A helical minibinder against a putative quinol monooxygenase from Shewanella

Target sequence: MPKILLTGYIQFPQNTSDEDLACIRAELAIHSQLTLNEVGCIRFKVAQNIIDPLRFDVEETFIDKAAFECHQQRVKHSNWCKVSQSASRHYSTSEI

Starting binder: MSLEEMERILERMIDRLQEILNELYDERRGSSGRRRAIAIVVAIILFLLQVLNYVKRERRRQQQ

Predicted starting complex, target first:
């Protein structure tokens, strides 16, 4: 079973307030720990871009497609999904 | 208390704290009090997640 690599970035709109960004960063911390605790998660890194504070650079690796899909199901119902609804997602997914 | 009961209790506590965070997020008016409350609740959730991860690992160890 091939591993799944997801790379890319999340872009929040220019009208995102400092208060919204605080909530986003709070939920990202929780989301990251929850994802790292998932059995099939090999790597999970989401970091606020140094130049554009509304951009978050993403790198995720899962042991197989089933683990990746399980992660996506948890994300669908997460507080992270709620606070990050306004963002556009620019991802590439590949098998490695 | 069993590790299974401890895991369930930790999960319920985390779920309740996440509900509290949602209420804080839904408040339209920002304030230093709101930001502080969010930071405190987030810190508690992150600590509980560490404890939960330990309990889950110990349960798996005992089942091997």
């Amino acid at each position: 079973m091939p591993k799944i690599l997801l790379t890319g970035y999340i872009q929040f709109p220019q009208n995102t307030s400092d208060e919204d960004l605080a909530c986003i960063r709070a939920e990202l911390a929780i989301h990251s720990q929850l994802t790292l605790n998932e059995v099939g998660c090999i790597r999970f890194k989401v970091a606020q871009n140094i130049i554009d504070p509304l951009r978050f650079d993403v790198e995720e690796t899962f042991i197989d497609k089933a683990a990746f899909e399980c992660h996506q199901q948890r994300v669908k119902h997460s507080n992270w999904c709620k606070v990050s609804q306004s963002a556009s997602r620019h991802y590439s997914t590949s098998e490695i | 208390m069993s590790l299974e009961e401890m895991e369930r209790i930790l999960e319920r506590m985390i779920d309740r704290l996440q509900e509290i965070l949602n209420e804080l997020y839904d408040e339209r008016r920002g304030s230093s009090g709101r930001r502080r409350a969010i930071a405190i609740v987030v810190a508690i959730i992150l600590f509980l997640l560490q404890v939960l991860n330990y309990v889950k690992r110990e349960r798996r160890r005992q089942q091997q």

The site was largely helical. Target Ala26, Ala29, Ile30 and Leu34 formed a hydrophobic strip, flanked by the acidic Glu19, Asp20 and Glu27 and the polar Gln33 and Asn37, with Asn79, Lys82 and Val83 alongside. The binder's second helix laid Val42, Ile45, Leu46 and Leu49 along the strip, while its Arg34 and Arg35 paired with target Glu19. From its first helix, Tyr25 lay against target Cys23, Glu27 and Val83, Gln18 and Asn22 hydrogen-bonded to target Asn79, and Asp26 paired with target Lys82.

All structures and binding effects here were computed, not measured, and may be mistaken. Each mutant was made from, and compared with, the best binder so far, the incumbent.

1. Gln62→Arg left predicted affinity about the same. Near the end of the binder's second helix, neither side chain made a lasting contact with the target, so the added charge had no partner. The starting design remained the incumbent.

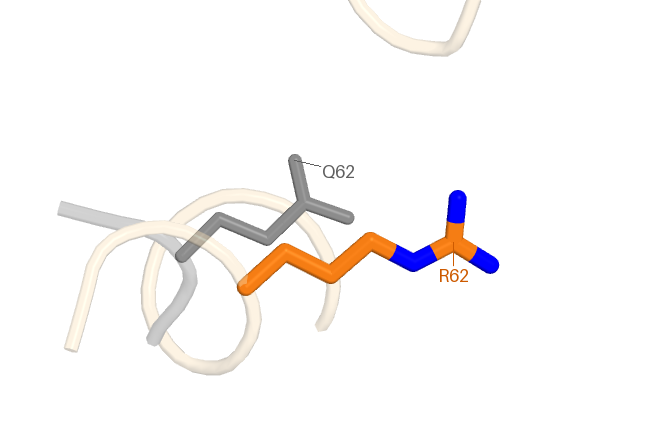
Gln62→Arg, with no target residue near enough to draw; close-ups show old side chains in gray, new ones in orange and target residues in blue. The close-ups each come from a single predicted structure, whose polar contacts are dashed; a bond that most other predictions lack is treated as absent in the text.

2. Arg29→Lys raised predicted affinity. In the loop between the binder's helices, arginine had found no stable partner, whereas lysine lay against target Glu19 and formed a salt bridge with target Asp20. The backbone of binder Gly30 also gained a hydrogen bond to target Glu19. Since the charge was unchanged, the gain probably came from its placement at this acidic patch. This mutant became the incumbent.

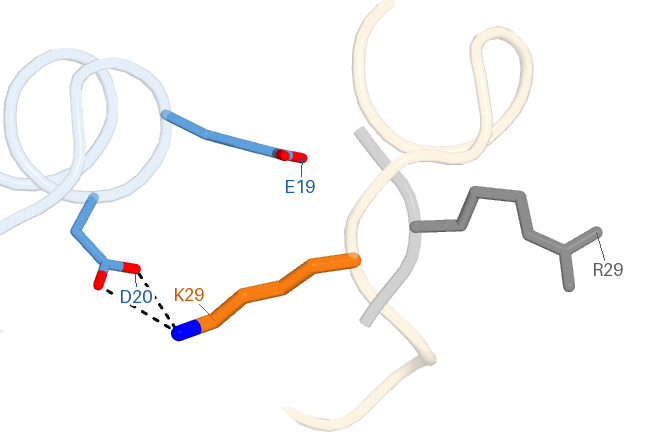
Arg29→Lys with target Glu19 and Asp20.

3. With Gln18→Asp, predicted affinity was essentially unchanged. The aspartate still hydrogen-bonded to target Asn79 but brought a negative charge near target Glu27. Binder Arg35 gained a salt bridge to target Glu19, while binder Tyr25 lost target Val83 and binder Asp26 lost target Lys82. Gains and losses may have cancelled, and the mutation was not kept.

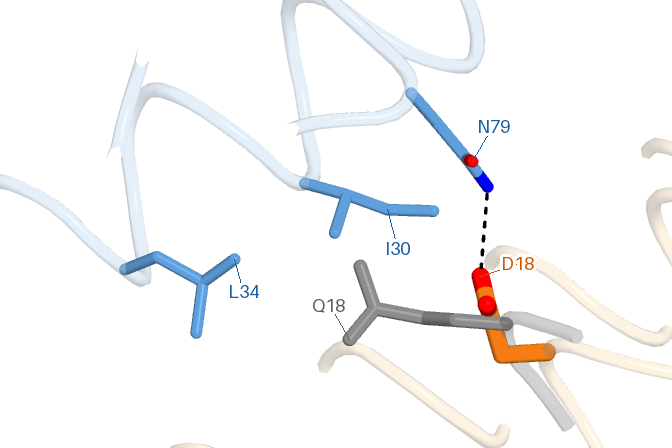
Gln18→Asp with target Ile30, Leu34 and Asn79.

4. Asn22→Ser/Lys29→Arg/Arg34→Lys/Leu49→Ile made no appreciable difference to predicted affinity. Three replacements preserved existing interactions: Ser22 hydrogen-bonded to target Lys82, Lys34 paired with target Glu19, and Ile49 met target Gln33 and Leu34. Restoring Arg29 removed the loop's contacts, so either that loss was offset or their value depended on context. The incumbent stayed.

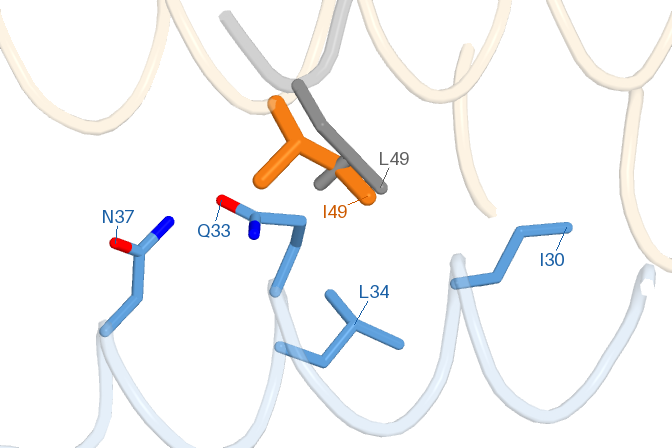
Leu49→Ile with target Ile30, Gln33, Leu34 and Asn37.

5. Predicted affinity was far lower for Leu21→Ile/Val42→Gln/Leu49→Arg/Lys56→Glu, which could not be placed reliably on the target. Binder Val42 had covered target Ala26 and Ile30, and binder Leu49 target Gln33 and Leu34. Putting polar and charged groups on this largely greasy surface was the likeliest cause, since the other two positions had little or no contact. The mutant was discarded.

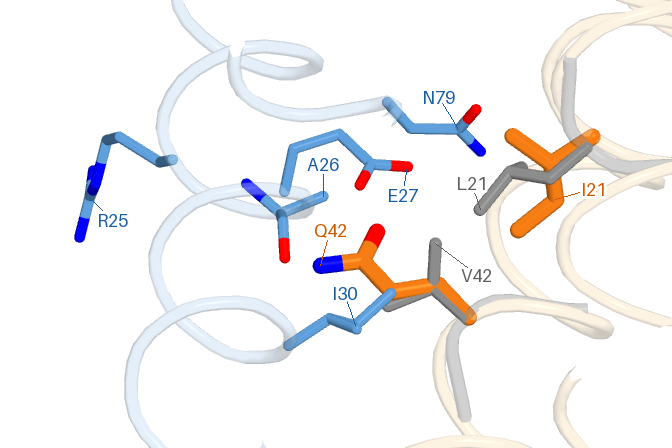
Val42→Gln and Leu21→Ile, overlaid on the earlier pose, with target Arg25, Ala26, Glu27, Ile30 and Asn79.

6. Ile38→Phe/Val42→Arg/Ile45→Val/Leu46→Thr also lowered predicted affinity sharply and was dropped. No dependable complex emerged. Binder residues 42, 45 and 46 had surrounded target Ile30, while residue 38 only grazed target Cys23. A bulky charge beside two shortened side chains plausibly spoiled the hydrophobic fit, though no single mutation could be blamed.

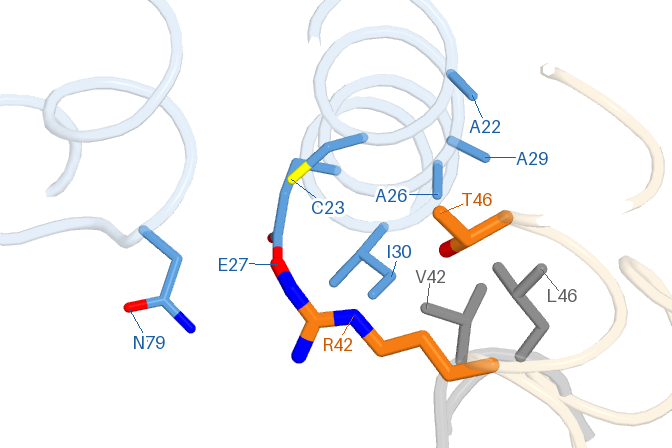
Val42→Arg and Leu46→Thr with target Ala22, Cys23, Ala26, Glu27, Ala29, Ile30 and Asn79.

7. For Tyr25→Ala/Arg34→Lys/Val42→Asp/Lys56→Tyr, predicted affinity fell steeply, leaving no credible binding mode. Alanine removed the ring that lay against target Cys23 and Val83 and the hydroxyl that could bond to target Glu27. Aspartate put a charge where valine had met target Ile30. These seemed likelier culprits than Lys34, tolerated in mutant 4, or the non-contacting position 56. Nothing was kept.

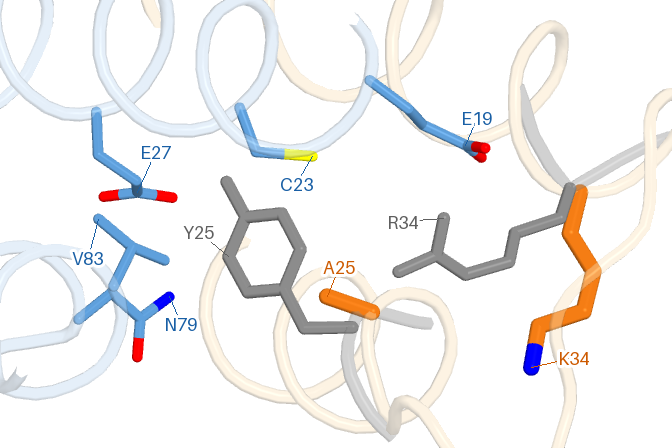
Tyr25→Ala and Arg34→Lys, overlaid on the earlier pose, with target Glu19, Cys23, Glu27, Asn79 and Val83.

8. Gln50→Ile gave higher predicted affinity. The glutamine had hydrogen-bonded to target Gln33, which isoleucine merely brushed. Farther away, binder Gln18 exchanged its backbone hydrogen bond to target Asn79 for side-chain bonds to target Glu27 and Asn79, while binder Tyr25 and Asp26 lost target Val83 and Lys82, respectively. The binder may have settled differently, but the contacts did not clearly explain the gain. This became the incumbent.

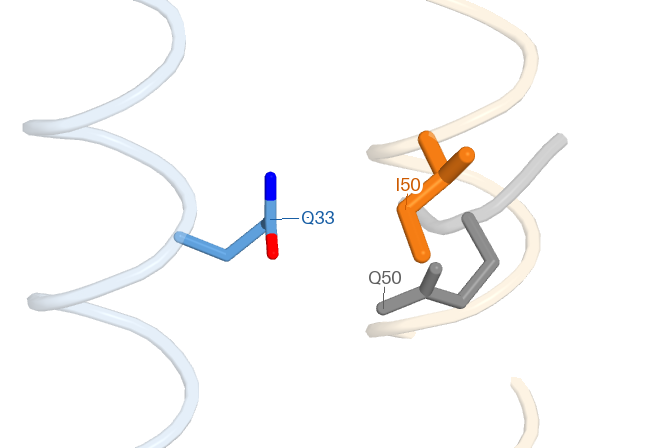
Gln50→Ile with target Gln33.

9. Asn53→Gly held predicted affinity roughly level. Removing the side chain gave up most of the contact with target Asn37. Binder Ile50 closed onto target Gln33 and binder Arg60 reached target Val39, but binder Val42 lost target Ile30. The asparagine appeared dispensable, though the incumbent retained it.

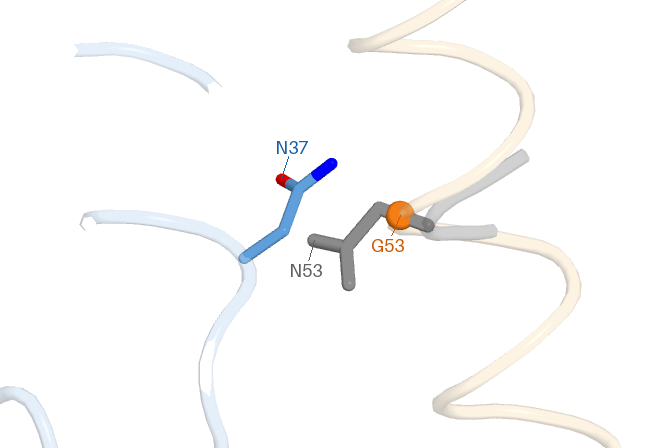
Asn53→Gly with target Asn37.

10. Predicted affinity rose with Gln18→Asp/Asn22→Ser/Ile45→Thr/Asn53→Gly. Where Asn22 had by now only skimmed the target, Ser22 made backbone and side-chain hydrogen bonds to target Lys82. Asp18 held target Asn79 through a backbone hydrogen bond, Thr45 preserved the contact with target Ile30, and Gly53 scarcely reached target Asn37. Binder Tyr25 traded target Ala26 for target Asn79 and Val83, and binder Asp26 recovered its salt bridge to target Lys82. Better seating of the first helix may explain the gain, but no mutation could be credited alone. All four entered the incumbent.

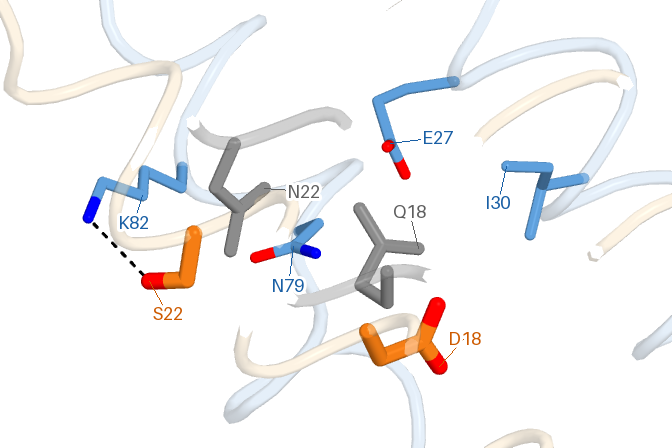
Gln18→Asp and Asn22→Ser with target Glu27, Ile30, Asn79 and Lys82.

11. Arg35→Ile/Leu49→Phe/Leu52→Val/Arg60→Tyr had much lower predicted affinity and no well-defined pose. Binder Leu49 had nestled among target Ile30, Gln33 and Leu34, where a rigid ring may not have fitted. Isoleucine at 35 also removed a positive charge beside target Glu19, whereas positions 52 and 60 had been marginal. The incumbent stood.

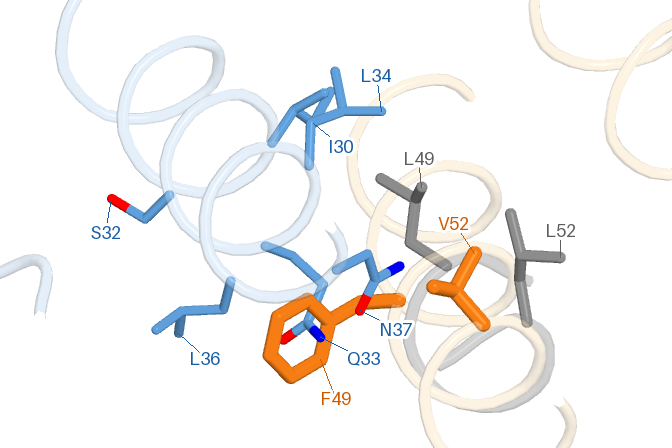
Leu49→Phe and Leu52→Val, overlaid on the earlier pose, with target Ile30, Ser32, Gln33, Leu34, Leu36 and Asn37.

12. Leu49→Ile produced about the same predicted affinity. Isoleucine retained the contacts with target Ile30, Gln33 and Leu34 and the backbone hydrogen bond to target Asn37, suggesting that either branching pattern suited an aliphatic side chain of this size. Leucine stayed.

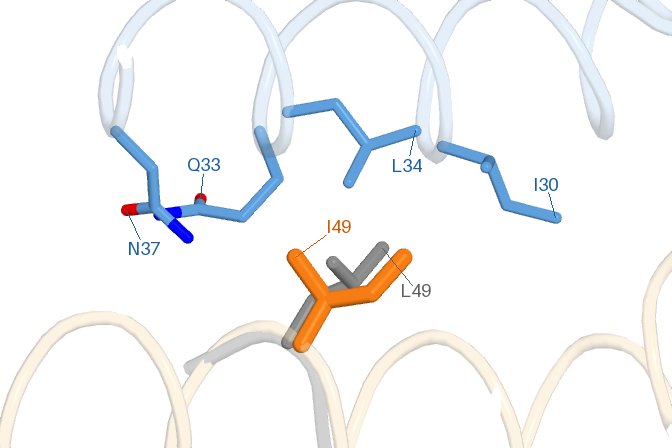
Leu49→Ile with target Ile30, Gln33, Leu34 and Asn37.

13. Leu49→Asn lowered predicted affinity. Asparagine kept target Gln33, Leu34 and the backbone bond to target Asn37, but lost target Ile30. Binder Ile50 moved against target Gln33, and binder Lys29 lay less closely against target Asp20. An amide of similar size was apparently a poor substitute for hydrocarbon here, and it was not adopted.

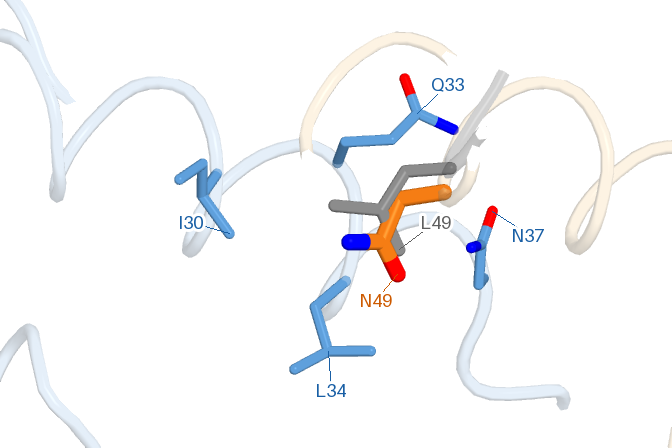
Leu49→Asn with target Ile30, Gln33, Leu34 and Asn37.

14. With Ser22→Trp/Tyr25→Asp/Lys29→Glu/Leu46→Lys, predicted affinity dropped greatly and the binder's placement became uncertain. Tryptophan replaced the small hydrogen-bonding partner of target Lys82, the new acids would have faced target Glu27 and Asp20, and lysine brought charge to target Ala29 and Ile30. Any of these could have contributed, and none was kept.

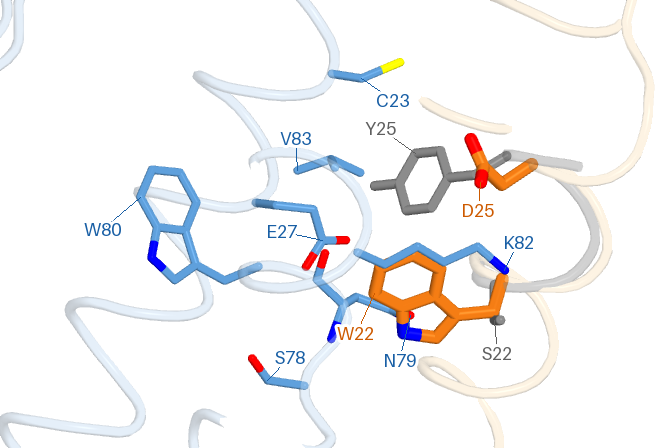
Tyr25→Asp and Ser22→Trp, overlaid on the earlier pose, with target Cys23, Glu27, Ser78, Asn79, Trp80, Lys82 and Val83.

15. Thr45→Ser/Leu49→Ile/Leu52→Ala/Gly53→Ala led to far lower predicted affinity, without a trustworthy pose, and was set aside. Ile49 had been harmless alone, and binder residues 52 and 53 only grazed target Asn37. Serine lacked the methyl group that threonine could offer target Ile30, which may have mattered, but the contacts did not account for so large a loss.

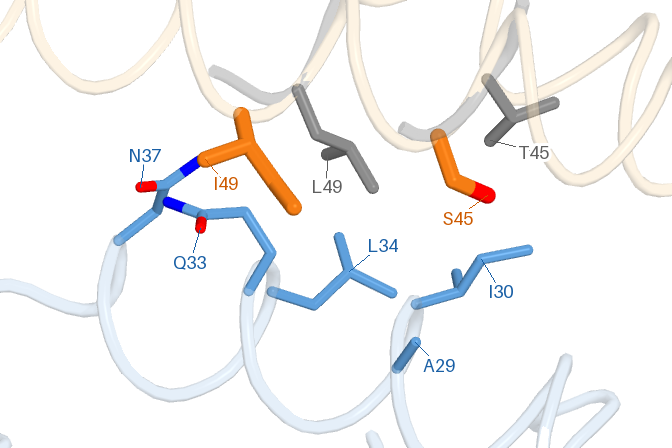
Leu49→Ile and Thr45→Ser, overlaid on the earlier pose, with target Ala29, Ile30, Gln33, Leu34 and Asn37.

16. Arg35→Gln had no clear effect on predicted affinity. Glutamine rested against target Glu19 as arginine had. In this incumbent the salt bridge came from binder Arg34, so charge at 35 seemed unnecessary. The incumbent was unchanged.

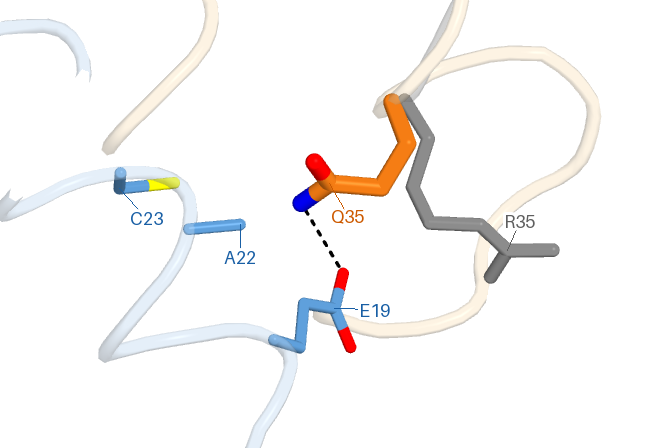
Arg35→Gln with target Glu19, Ala22 and Cys23.

17. Predicted affinity was much lower for Leu21→Trp/Arg34→Ser/Thr45→Leu/Leu49→Arg, and no convincing complex formed. Serine could not replace the salt bridge to target Glu19, and arginine again put charge against the target's hydrophobic strip. The larger residues at 21 and 45 may also have crowded target Ile30, though these effects were not separable. The mutant was not retained.

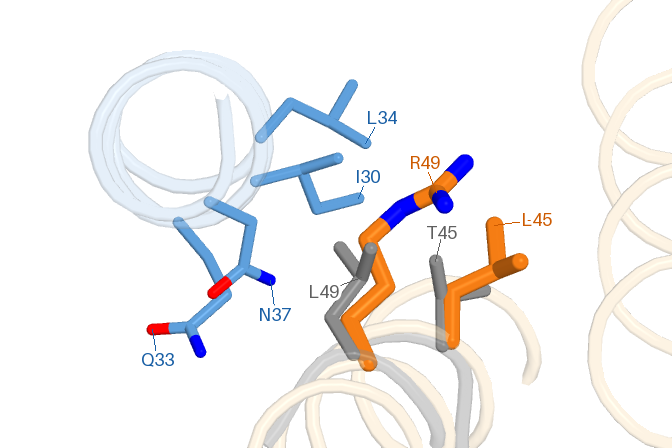
Leu49→Arg and Thr45→Leu with target Ile30, Gln33, Leu34 and Asn37.

The best design was mutant 10, carrying Gln18→Asp/Asn22→Ser/Arg29→Lys/Ile45→Thr/Gln50→Ile/Asn53→Gly. Its predicted affinity was far higher than the starting design's, and its interface was modelled with confidence.

Final binder: MSLEEMERILERMIDRLDEILSELYDERKGSSGRRRAIAIVVAITLFLLIVLGYVKRERRRQQQ

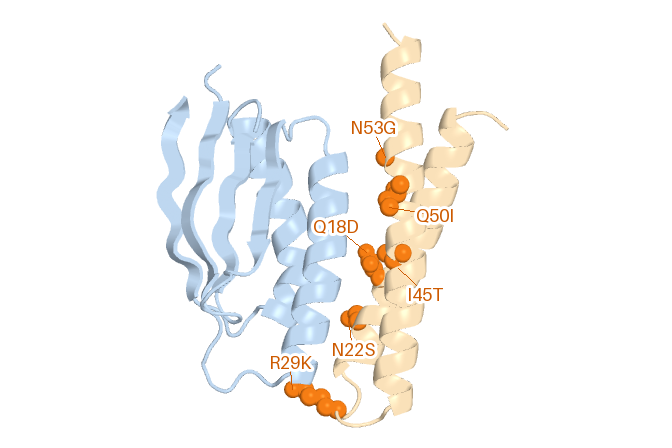
The final complex, with the target in pale blue, the binder in pale orange and side chains that differ from the start as orange spheres.

The predictions favored covering the strip around target Ile30 with binder Val42, Leu46 and leucine or isoleucine at 49, with threonine or isoleucine at 45. At the acidic end, they favored binder Lys29 beside target Asp20 and a basic residue at 34 for target Glu19. On the first helix, the preferred arrangement set Tyr25 among target Cys23, Glu27, Asn79 and Val83, residue 18 against target Asn79, and Ser22 and Asp26 against target Lys82. Isoleucine was preferred to glutamine at binder position 50, for unclear reasons.

The clearest thing to avoid was a polar replacement for binder Leu49. Polar or charged residues at binder positions 42 and 46, a ring at 49, loss of Tyr25 and acids facing the target's acids also accompanied large predicted losses, but only in combination with other mutations.